# Nanobody swaps at a helix and strand surface of a Caudoviricetes peptidase

The nanobody covers a surface of a Caudoviricetes peptidase where a helix lies beside an exposed β-strand, with hydrophobic side chains between them and charged ones along the rim. Every structure and outcome described here is a computed prediction, and none is an experimental measurement.

Target sequence: MRKLEIESLEELEAIFREKTVDMTDNIREGIEEAMKNKKKTAILFEIFMDGMDTSFEISLASKEWITALENCLKHYGEWEMSDEAIDTYLLIKELKSKKL

Starting nanobody: QVQLQESGGGLVQAGGSLRLSCAASGSFDSNDMVGWYRQAPGKQRELVAHSLDGGITLYADSVKGRFTISRDNAKNTVYLQMNSLKPEDTAVYYCNARPSFRGPDPEDYWGQGTQVTVSS

Computed backbone of the complex, before any changes:
Amino acid sequence: MRKLEIESLEELEAIFREKTVDMTDNIREGIEEAMKNKKKTAILFEIFMDGMDTSFEISLASKEWITALENCLKHYGEWEMSDEAIDTYLLIKELKSKKL
Amino acid sequence: QVQLQESGGGLVQAGGSLRLSCAASGSFDSNDMVGWYRQAPGKQRELVAHSLDGGITLYADSVKGRFTISRDNAKNTVYLQMNSLKPEDTAVYYCNARPSFRGPDPEDYWGQGTQVTVSS
């Protein structure tokens, strides 16, 4: 689980908007780990925010996983990262097959 | 302008559940960050949970696994489902909205608060 130190919620929002390879990998891997462990929530990051006494957990509920993975697949395709795109597609296929 | 109104607070026994609602007058953009803060007597207001863009959620360590934030954009409403409540959760709970793309001033909007009291 990746740890992030930030100054504010605005900084956190900007980090997620940038859609970096590292962020995309962490989302995909977090969902994959949750699927393997039969969890209902993917834990993505632990956040430490300036001026606060506690940490925060960034997570993604299972109802959001297909949409999040489809976004990952789009980004991997744009970056021509074929191996990661295939891995992401297979995760999506597995999630959709559970409804059949 | 966005005005926020919380509801659903009350008295509940430890181990119980409560669902808070925050209704907005006006419209939430799907990109607006909305969430919940709380303030216990004699303490500073603290962040409890926040909904972020893309369905991503943030939870304080003290409530993770017990609280769930959700939003219904069609109803302009944000919810906080609180399970396995503890006396330490006793506080006034405030709804907060951060309009990511609105106005010249990046000021937060706050509700008036709803009291949650958890008895042992």
């Amino acid at each position: 689980m990746r740890k992030l130190e930030i100054e504010s919620l605005e900084e956190l929002e900007a980090i997620f908007r940038e859609k970096t390879v590292d962020m995309t990998d962490n989302i995909r891997e977090g969902i994959e780990e949750a699927m393997k462990n039969k969890k209902k929530t993917a834990i993505l990051f632990e956040i430490f925010m300036d001026g606060m006494d506690t940490s925060f957990e960034i997570s993604l509920a299972s109802k959001e996983w297909i949409t999040a993975l489809e976004n990952c697949l789009k980004h991997y395709g744009e970056w021509e990262m074929s191996d990661e795109a295939i891995d992401t597609y297979l995760l999506i296929k597995e999630l959709k097959s559970k409804k059949l | 302008q966005v005005q926020l109104q919380e509801s659903g607070g009350g008295l509940v026994q430890a181990g119980g559940s409560l669902r808070l609602s925050c209704a907005a007058s006006g419209s939430f953009d799907s990109n607006d960050m909305v969430g919940w803060y709380r303030q216990a007597p004699g303490k500073q207001r603290e962040l409890v949970a926040h909904s972020l863009d893309g369905g991503i959620t943030l939870y304080a360590d003290s409530v993770k696994g017990r609280f769930t934030i959700s939003r219904d954009n069609a109803k302009n409403t944000v919810y906080l489902q609180m399970n396995s409540l503890k006396p330490e959760d006793t506080a006034v709970y405030y709804c907060n909205a951060r309009p990511s793309f609105r106005g010249p001033d990046p000021e937060d909007y706050w509700g008036q608060g709803t009291q949650v009291t958890v008895s042992s």

Numbering is sequential along each chain, with no antibody scheme. At the start, binder Thr57, Tyr59 and Asp61 form backbone hydrogen bonds with target Ser59, Glu57 and Ser55, respectively. Side chains of the binder's CDR2 cover target Leu9, Leu12, Phe16, Phe56 and Ile58, while CDR3 meets target Glu10, Glu13 and Arg17. All swaps are in the binder, each made on the best design so far.

## 1. Positions 58 and 59

Swapping leucine 58 to tryptophan and tyrosine 59 to lysine gives a large predicted loss. Binder Leu58 originally rests on target Phe56 and Ile58, and Tyr59 pairs with the target strand. The mutant cannot be placed with confidence. Tryptophan may be too bulky here, but the effects of the swaps cannot be separated. The starting design stays.

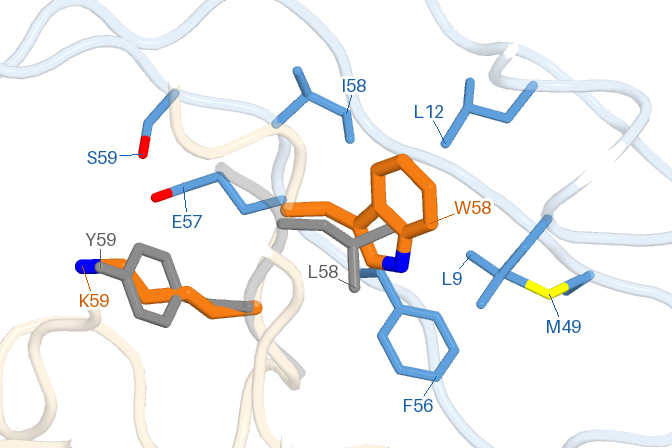
Leucine 58 to tryptophan and tyrosine 59 to lysine are overlaid on the earlier pose, with old side chains gray, new ones orange and target residues, including Phe56, Glu57 and Ile58, blue. Throughout, dashed lines are the polar contacts of just the one model drawn; the discussion ignores those that don't recur across predictions.

## 2. Position 101

With phenylalanine 101 to tryptophan, predicted binding is essentially unchanged. Binder Phe101 lies against target Arg17, whereas tryptophan finds no lasting partner, suggesting that this contact contributes little. The swap is not kept.

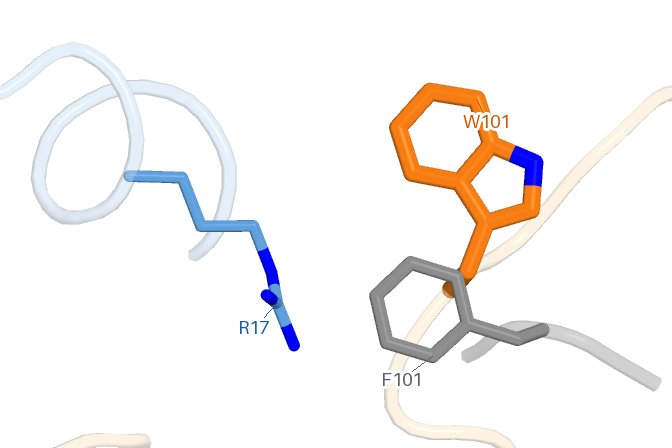
Phenylalanine 101 to tryptophan is shown with target Arg17.

## 3. Positions 58 and 100

The mutant with leucine 58 to methionine and serine 100 to arginine is expected to be a stronger binder. Binder Met58 retains target Phe56 and Ile58 and also reaches Leu9. Binder Arg100 trades serine's hydrogen bond to target Glu13 for packing against Arg17, despite their like charges. Flexible methionine may fit the hydrophobic patch better, although neither swap is tested alone. Both are carried forward.

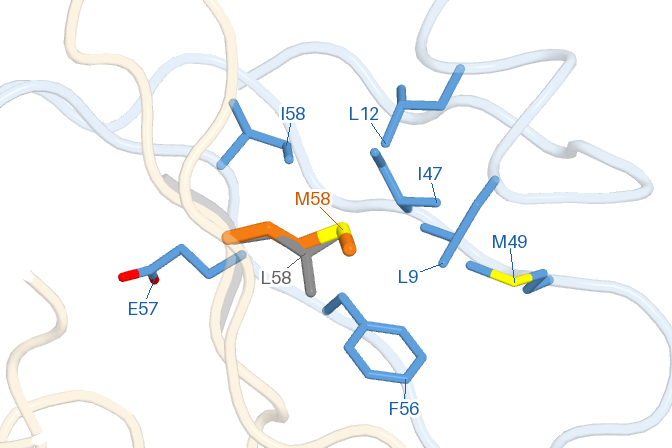
Leucine 58 to methionine is shown with target Leu9, Phe56 and Ile58.

## 4. Positions 55 and 98

Predicted binding is reduced by glycine 55 to tyrosine with arginine 98 to lysine. Binder Gly55 only grazes the target, while tyrosine lies on target Glu64, Thr67 and Ala68 and hydrogen-bonds to Asn71. Binder Lys98 still touches target Leu9 but lacks arginine's salt bridge to Glu10, and binder Thr57 loses a hydrogen bond to target Ser59. The added contacts apparently fail to offset the costs, and neither swap is kept.

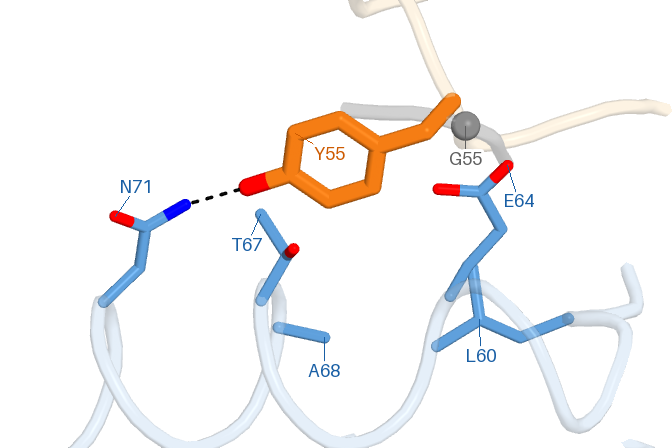
Glycine 55 to tyrosine appears with target Glu64, Thr67, Ala68 and Asn71.

## 5. Positions 53, 56, 59 and 106

Combining aspartate 53 to asparagine, isoleucine 56 to valine, tyrosine 59 to proline and proline 106 to isoleucine greatly reduces predicted binding. No reliable complex emerges. Proline lacks the amide hydrogen used in strand pairing, so it may break the backbone link to target Glu57. Valine also shortens a side chain that covers target Phe16 and Leu44, whereas the other replaced residues only brush the target. The mutant is set aside.

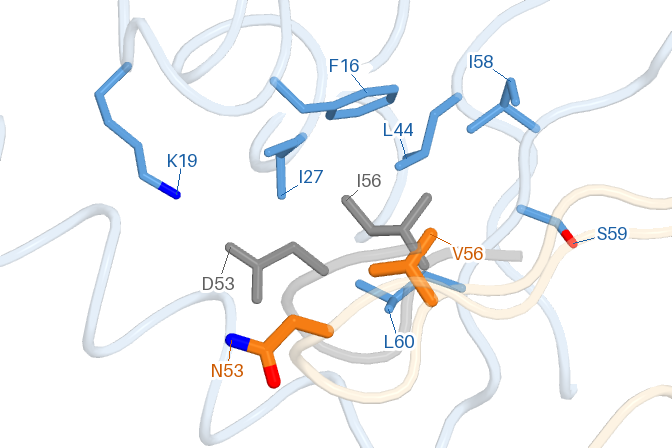
Isoleucine 56 to valine and aspartate 53 to asparagine are overlaid on the earlier pose, with target Phe16, Lys19 and Leu44.

## 6. Position 55

Glycine 55 to arginine, on its own, brings a large predicted loss. Binder Gly55 skims target Ser59, Leu60 and Glu64, and with arginine the binding mode becomes uncertain. The loop may need glycine's small size or backbone freedom, so glycine remains.

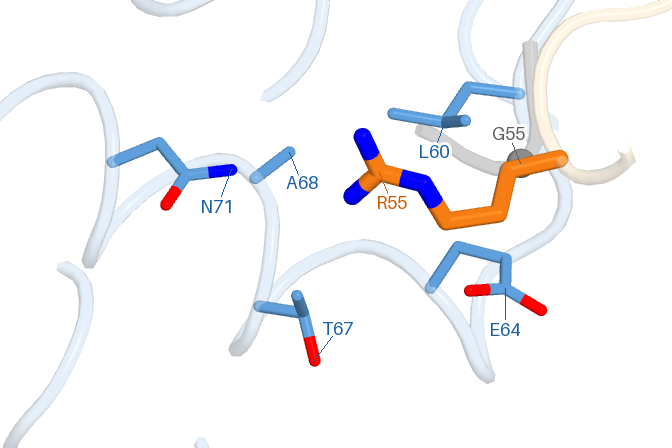
Glycine 55 to arginine is drawn with target Leu60, Glu64 and Asn71.

## 7. Positions 52, 55, 59 and 106

A mutant carrying leucine 52 to isoleucine, glycine 55 to arginine, tyrosine 59 to tryptophan and proline 106 to aspartate is expected to be a much weaker binder. Beforehand, binder Leu52 touches target Leu12 and binder Tyr59 pairs with target Glu57; afterwards, no placement is dependable. Arginine at position 55 could account for this, given its effect alone. None of the swaps is kept.

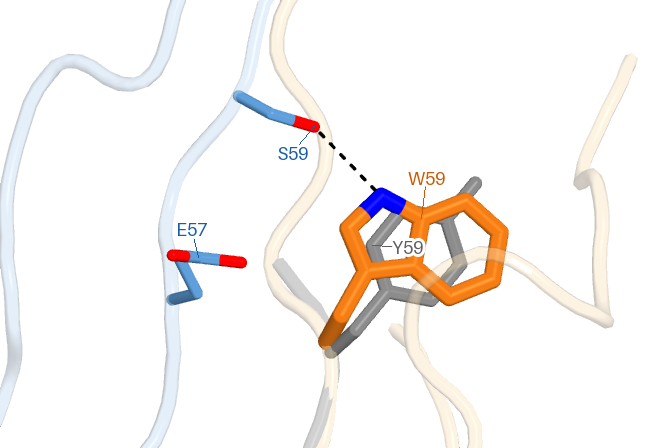
Tyrosine 59 to tryptophan is shown with target Glu57 and Ser59.

## 8. Positions 53 and 59

Aspartate 53 to glycine with tyrosine 59 to tryptophan sharply reduces predicted binding. Binder Trp59 keeps the backbone bond to target Glu57 and adds a hydrogen bond to Ser59, and binder Met58 gains target Ile47. However, binder Thr57 loses hydrogen bonds to target Ser59, binder Leu47 leaves target Leu9, and position 53 no longer brushes target Lys19. The larger ring may shift the strand, or glycine may loosen the loop. The mutant is dropped.

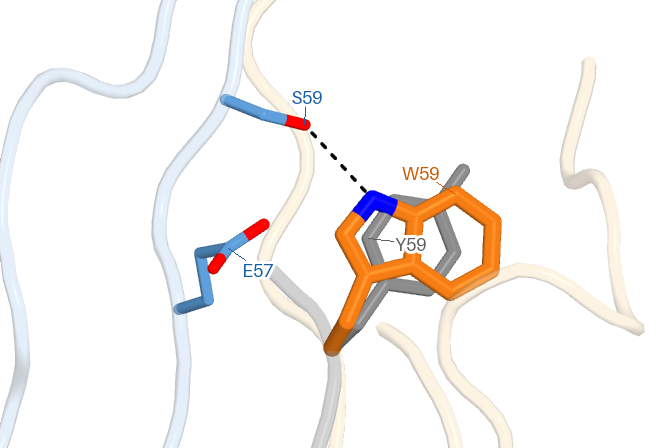
Tyrosine 59 to tryptophan in this mutant appears beside target Glu57 and Ser59.

## 9. Positions 54 and 59

Swapping glycine 54 to valine and tyrosine 59 to serine produces a predicted loss. Binder Ser59 preserves the backbone bond to target Glu57, and position 54 gives up only glancing contact with target Leu60 and Glu64. These small differences do not explain the outcome. Neither swap is retained.

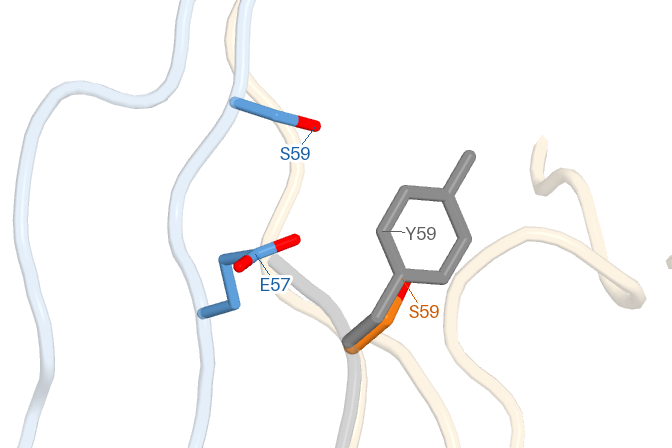
Tyrosine 59 to serine is drawn with target Glu57 and Ser59.

## 10. Position 56

With isoleucine 56 to methionine, predicted binding is improved. Binder Met56 keeps target Phe16 and Leu44 and extends to Ile58, suggesting that a longer, unbranched chain better fills the space between helix and strand. Binder Leu52 also gains target Ile58, and binder Arg98 forms a salt bridge with target Glu13. In exchange, binder Met33 and Met58 leave target Leu9, and binder Thr57 loses a hydrogen bond to target Ser59. This mutant becomes the best design so far.

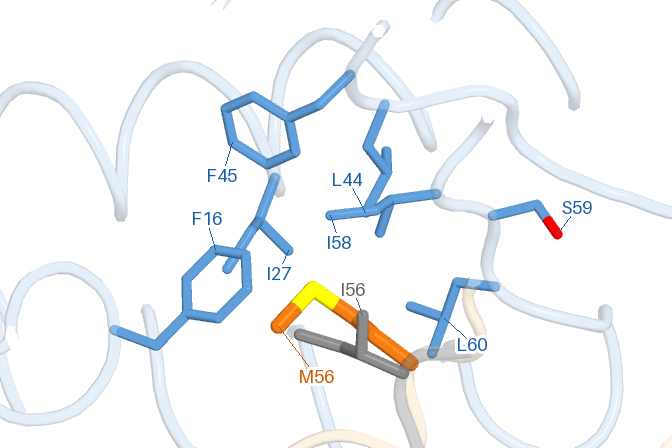
Isoleucine 56 to methionine is shown with target Phe16, Leu44 and Ile58.

## 11. Position 102

Arginine 102 to proline leaves predicted binding about the same. Neither residue makes persistent contact with the target from this CDR3 position, which probably explains the tolerance. Arginine stays.

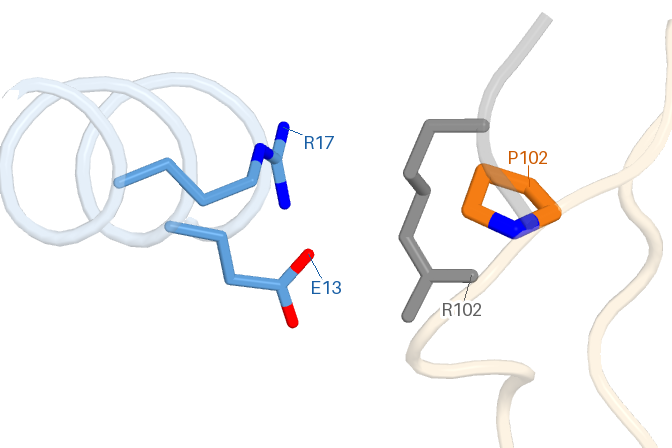
Arginine 102 to proline appears with target Glu13 and Arg17.

## 12. Positions 50 and 57

Histidine 50 to phenylalanine and threonine 57 to leucine together yield a predicted gain. Binder His50 scarcely reaches target Leu9, but the more hydrophobic phenylalanine settles against it, and binder Met33 regains it too. Binder Leu57 maintains the backbone bond to target Ser59, which needs no side-chain hydroxyl. Better burial of target Leu9 is a plausible cause, though either swap may contribute. Both are carried forward.

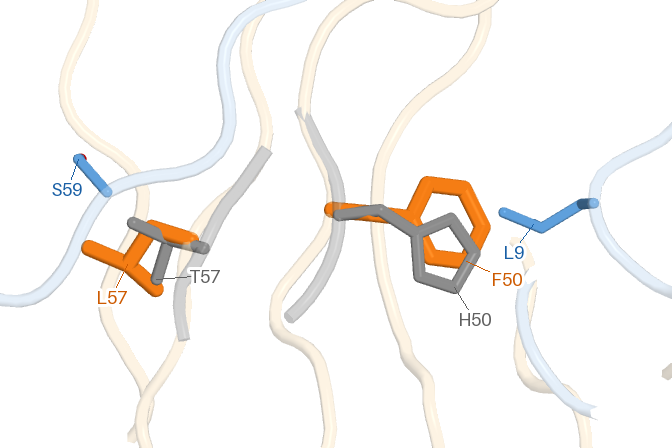
Threonine 57 to leucine and histidine 50 to phenylalanine are shown with target Ser59 and Leu9.

## 13. Positions 28, 53, 99 and 106

With phenylalanine 28 to isoleucine, aspartate 53 to methionine, proline 99 to valine and proline 106 to leucine, the nanobody is expected to be a stronger binder. None of the replaced residues holds a stable contact. Binder Met53 now lies on target Phe16 and binder Leu106 against target Glu10 and Glu13, while binder Met58 loses contact with target Ile47. Wider nonpolar coverage of the helix may help, but binder Ile28 and Val99, still off the interface, could act through loop shape. All these swaps are kept.

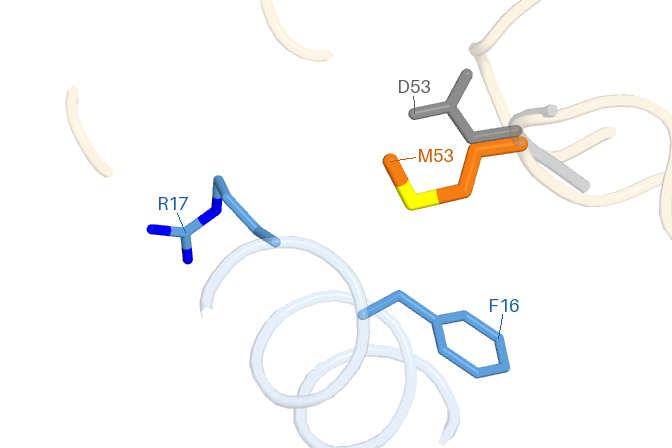
Aspartate 53 to methionine is drawn with target Phe16 and Arg17.

## 14. Positions 52 and 56

Leucine 52 to proline with methionine 56 to leucine causes a large predicted loss. Binder position 52 gives up target Ile58 and merely grazes Leu12. Binder Leu56 keeps target Phe16 and Ile58 but exchanges Leu44 for Leu60. Elsewhere, binder Met58 gains target Leu9 and Ile47, and binder Leu106 loses target Glu13. Proline may distort CDR2, and branched leucine may fit less well than methionine. The best design so far stands.

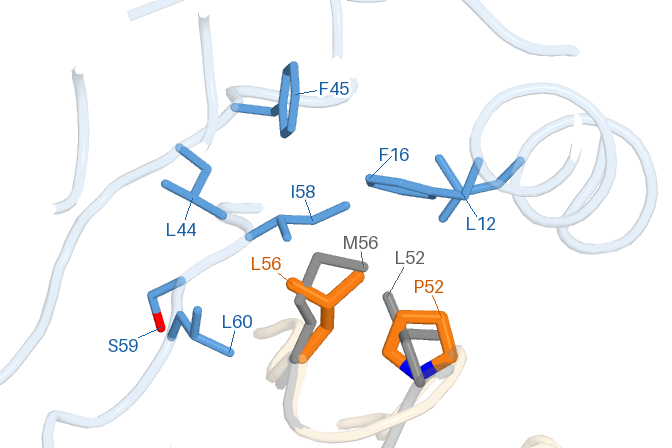
Methionine 56 to leucine and leucine 52 to proline appear with target Leu12, Phe16, Leu44, Ile58 and Leu60.

## 15. Positions 55, 57, 98 and 100

After glycine 55 to aspartate, leucine 57 to aspartate, arginine 98 to proline and arginine 100 to glycine, predicted binding is greatly reduced. The salt bridges from binder Arg98 to target Glu10 and, by this stage, from binder Arg100 to target Glu13 disappear, and binder Phe101 replaces Leu106 against those glutamates. Binder Asp57 keeps the backbone bond to target Ser59, while binder Asp55 presses on target Leu60 and Glu64. A more negative binder probably suits this acidic surface poorly. The swaps are discarded.

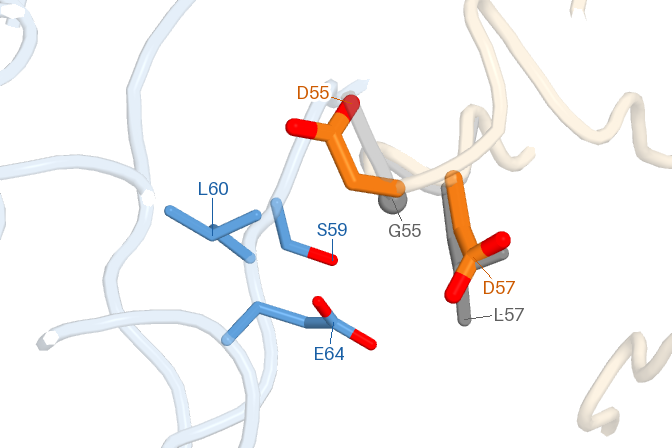
Leucine 57 to aspartate and glycine 55 to aspartate are shown with target Ser59, Leu60 and Glu64.

## 16. Positions 33, 52, 58 and 100

The mutant with methionine 33 to tryptophan, leucine 52 to aspartate, methionine 58 to leucine and arginine 100 to glutamate is expected to be a far weaker binder. The replaced residues cover target Leu9, Glu13, Phe56 and Ile58, and the mutant has no trustworthy docked structure. Aspartate could bury a charge beside target Ile58, and glutamate could repel target Glu13, but no single cause is isolated. These swaps are not kept.

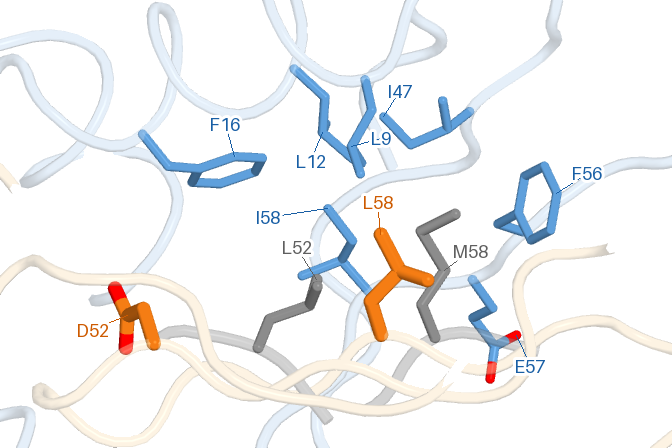
Methionine 58 to leucine and leucine 52 to aspartate are drawn with target Leu9, Leu12, Phe56 and Ile58.

## What the predictions favor

The best design overall is mutant 13, which also carries the swaps of mutants 3, 10 and 12. Its interface is modelled with confidence, and it is expected to be a much stronger binder than the starting nanobody.

Final nanobody: QVQLQESGGGLVQAGGSLRLSCAASGSIDSNDMVGWYRQAPGKQRELVAFSLMGGMLMYADSVKGRFTISRDNAKNTVYLQMNSLKPEDTAVYYCNARVRFRGPDLEDYWGQGTQVTVSS

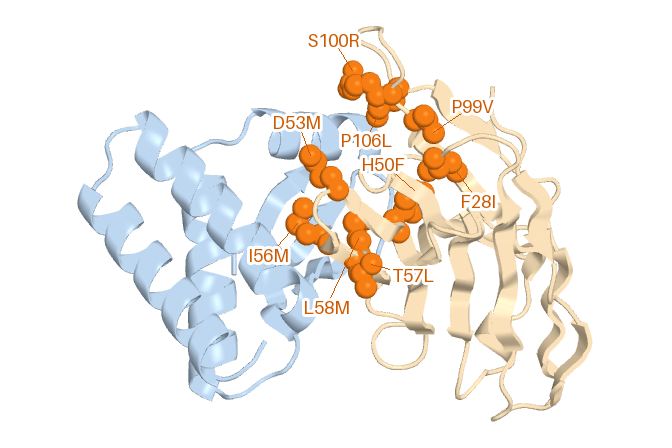
The whole final complex shows the target in pale blue, the binder in pale orange and side chains that differ from the start as orange spheres.

The predictions favor a binder whose backbone at positions 57, 59 and 61 pairs with the target strand, with binder Lys64 bridging to target Glu57. Beside this pairing they favor nonpolar side chains: binder Met33, Leu47 and Phe50 around target Leu9, binder Met53 and Met56 on target Phe16, and binder Leu52, Met56 and Met58 on target Ile58. Methionine at position 56 has the most direct support, since it gives a predicted gain alone. Over target Glu10 and Glu13, the favored design places arginines at positions 98 and 100, with leucine at 106 alongside.

The predictions disfavor arginine in place of binder Gly55, and every other mutant that replaces Gly55 or Tyr59 also shows a predicted loss. Proline within CDR2 and acidic side chains facing the hydrophobic patch or the target's glutamates also appear best avoided, although that evidence, like the evidence for Tyr59, comes only from combined swaps.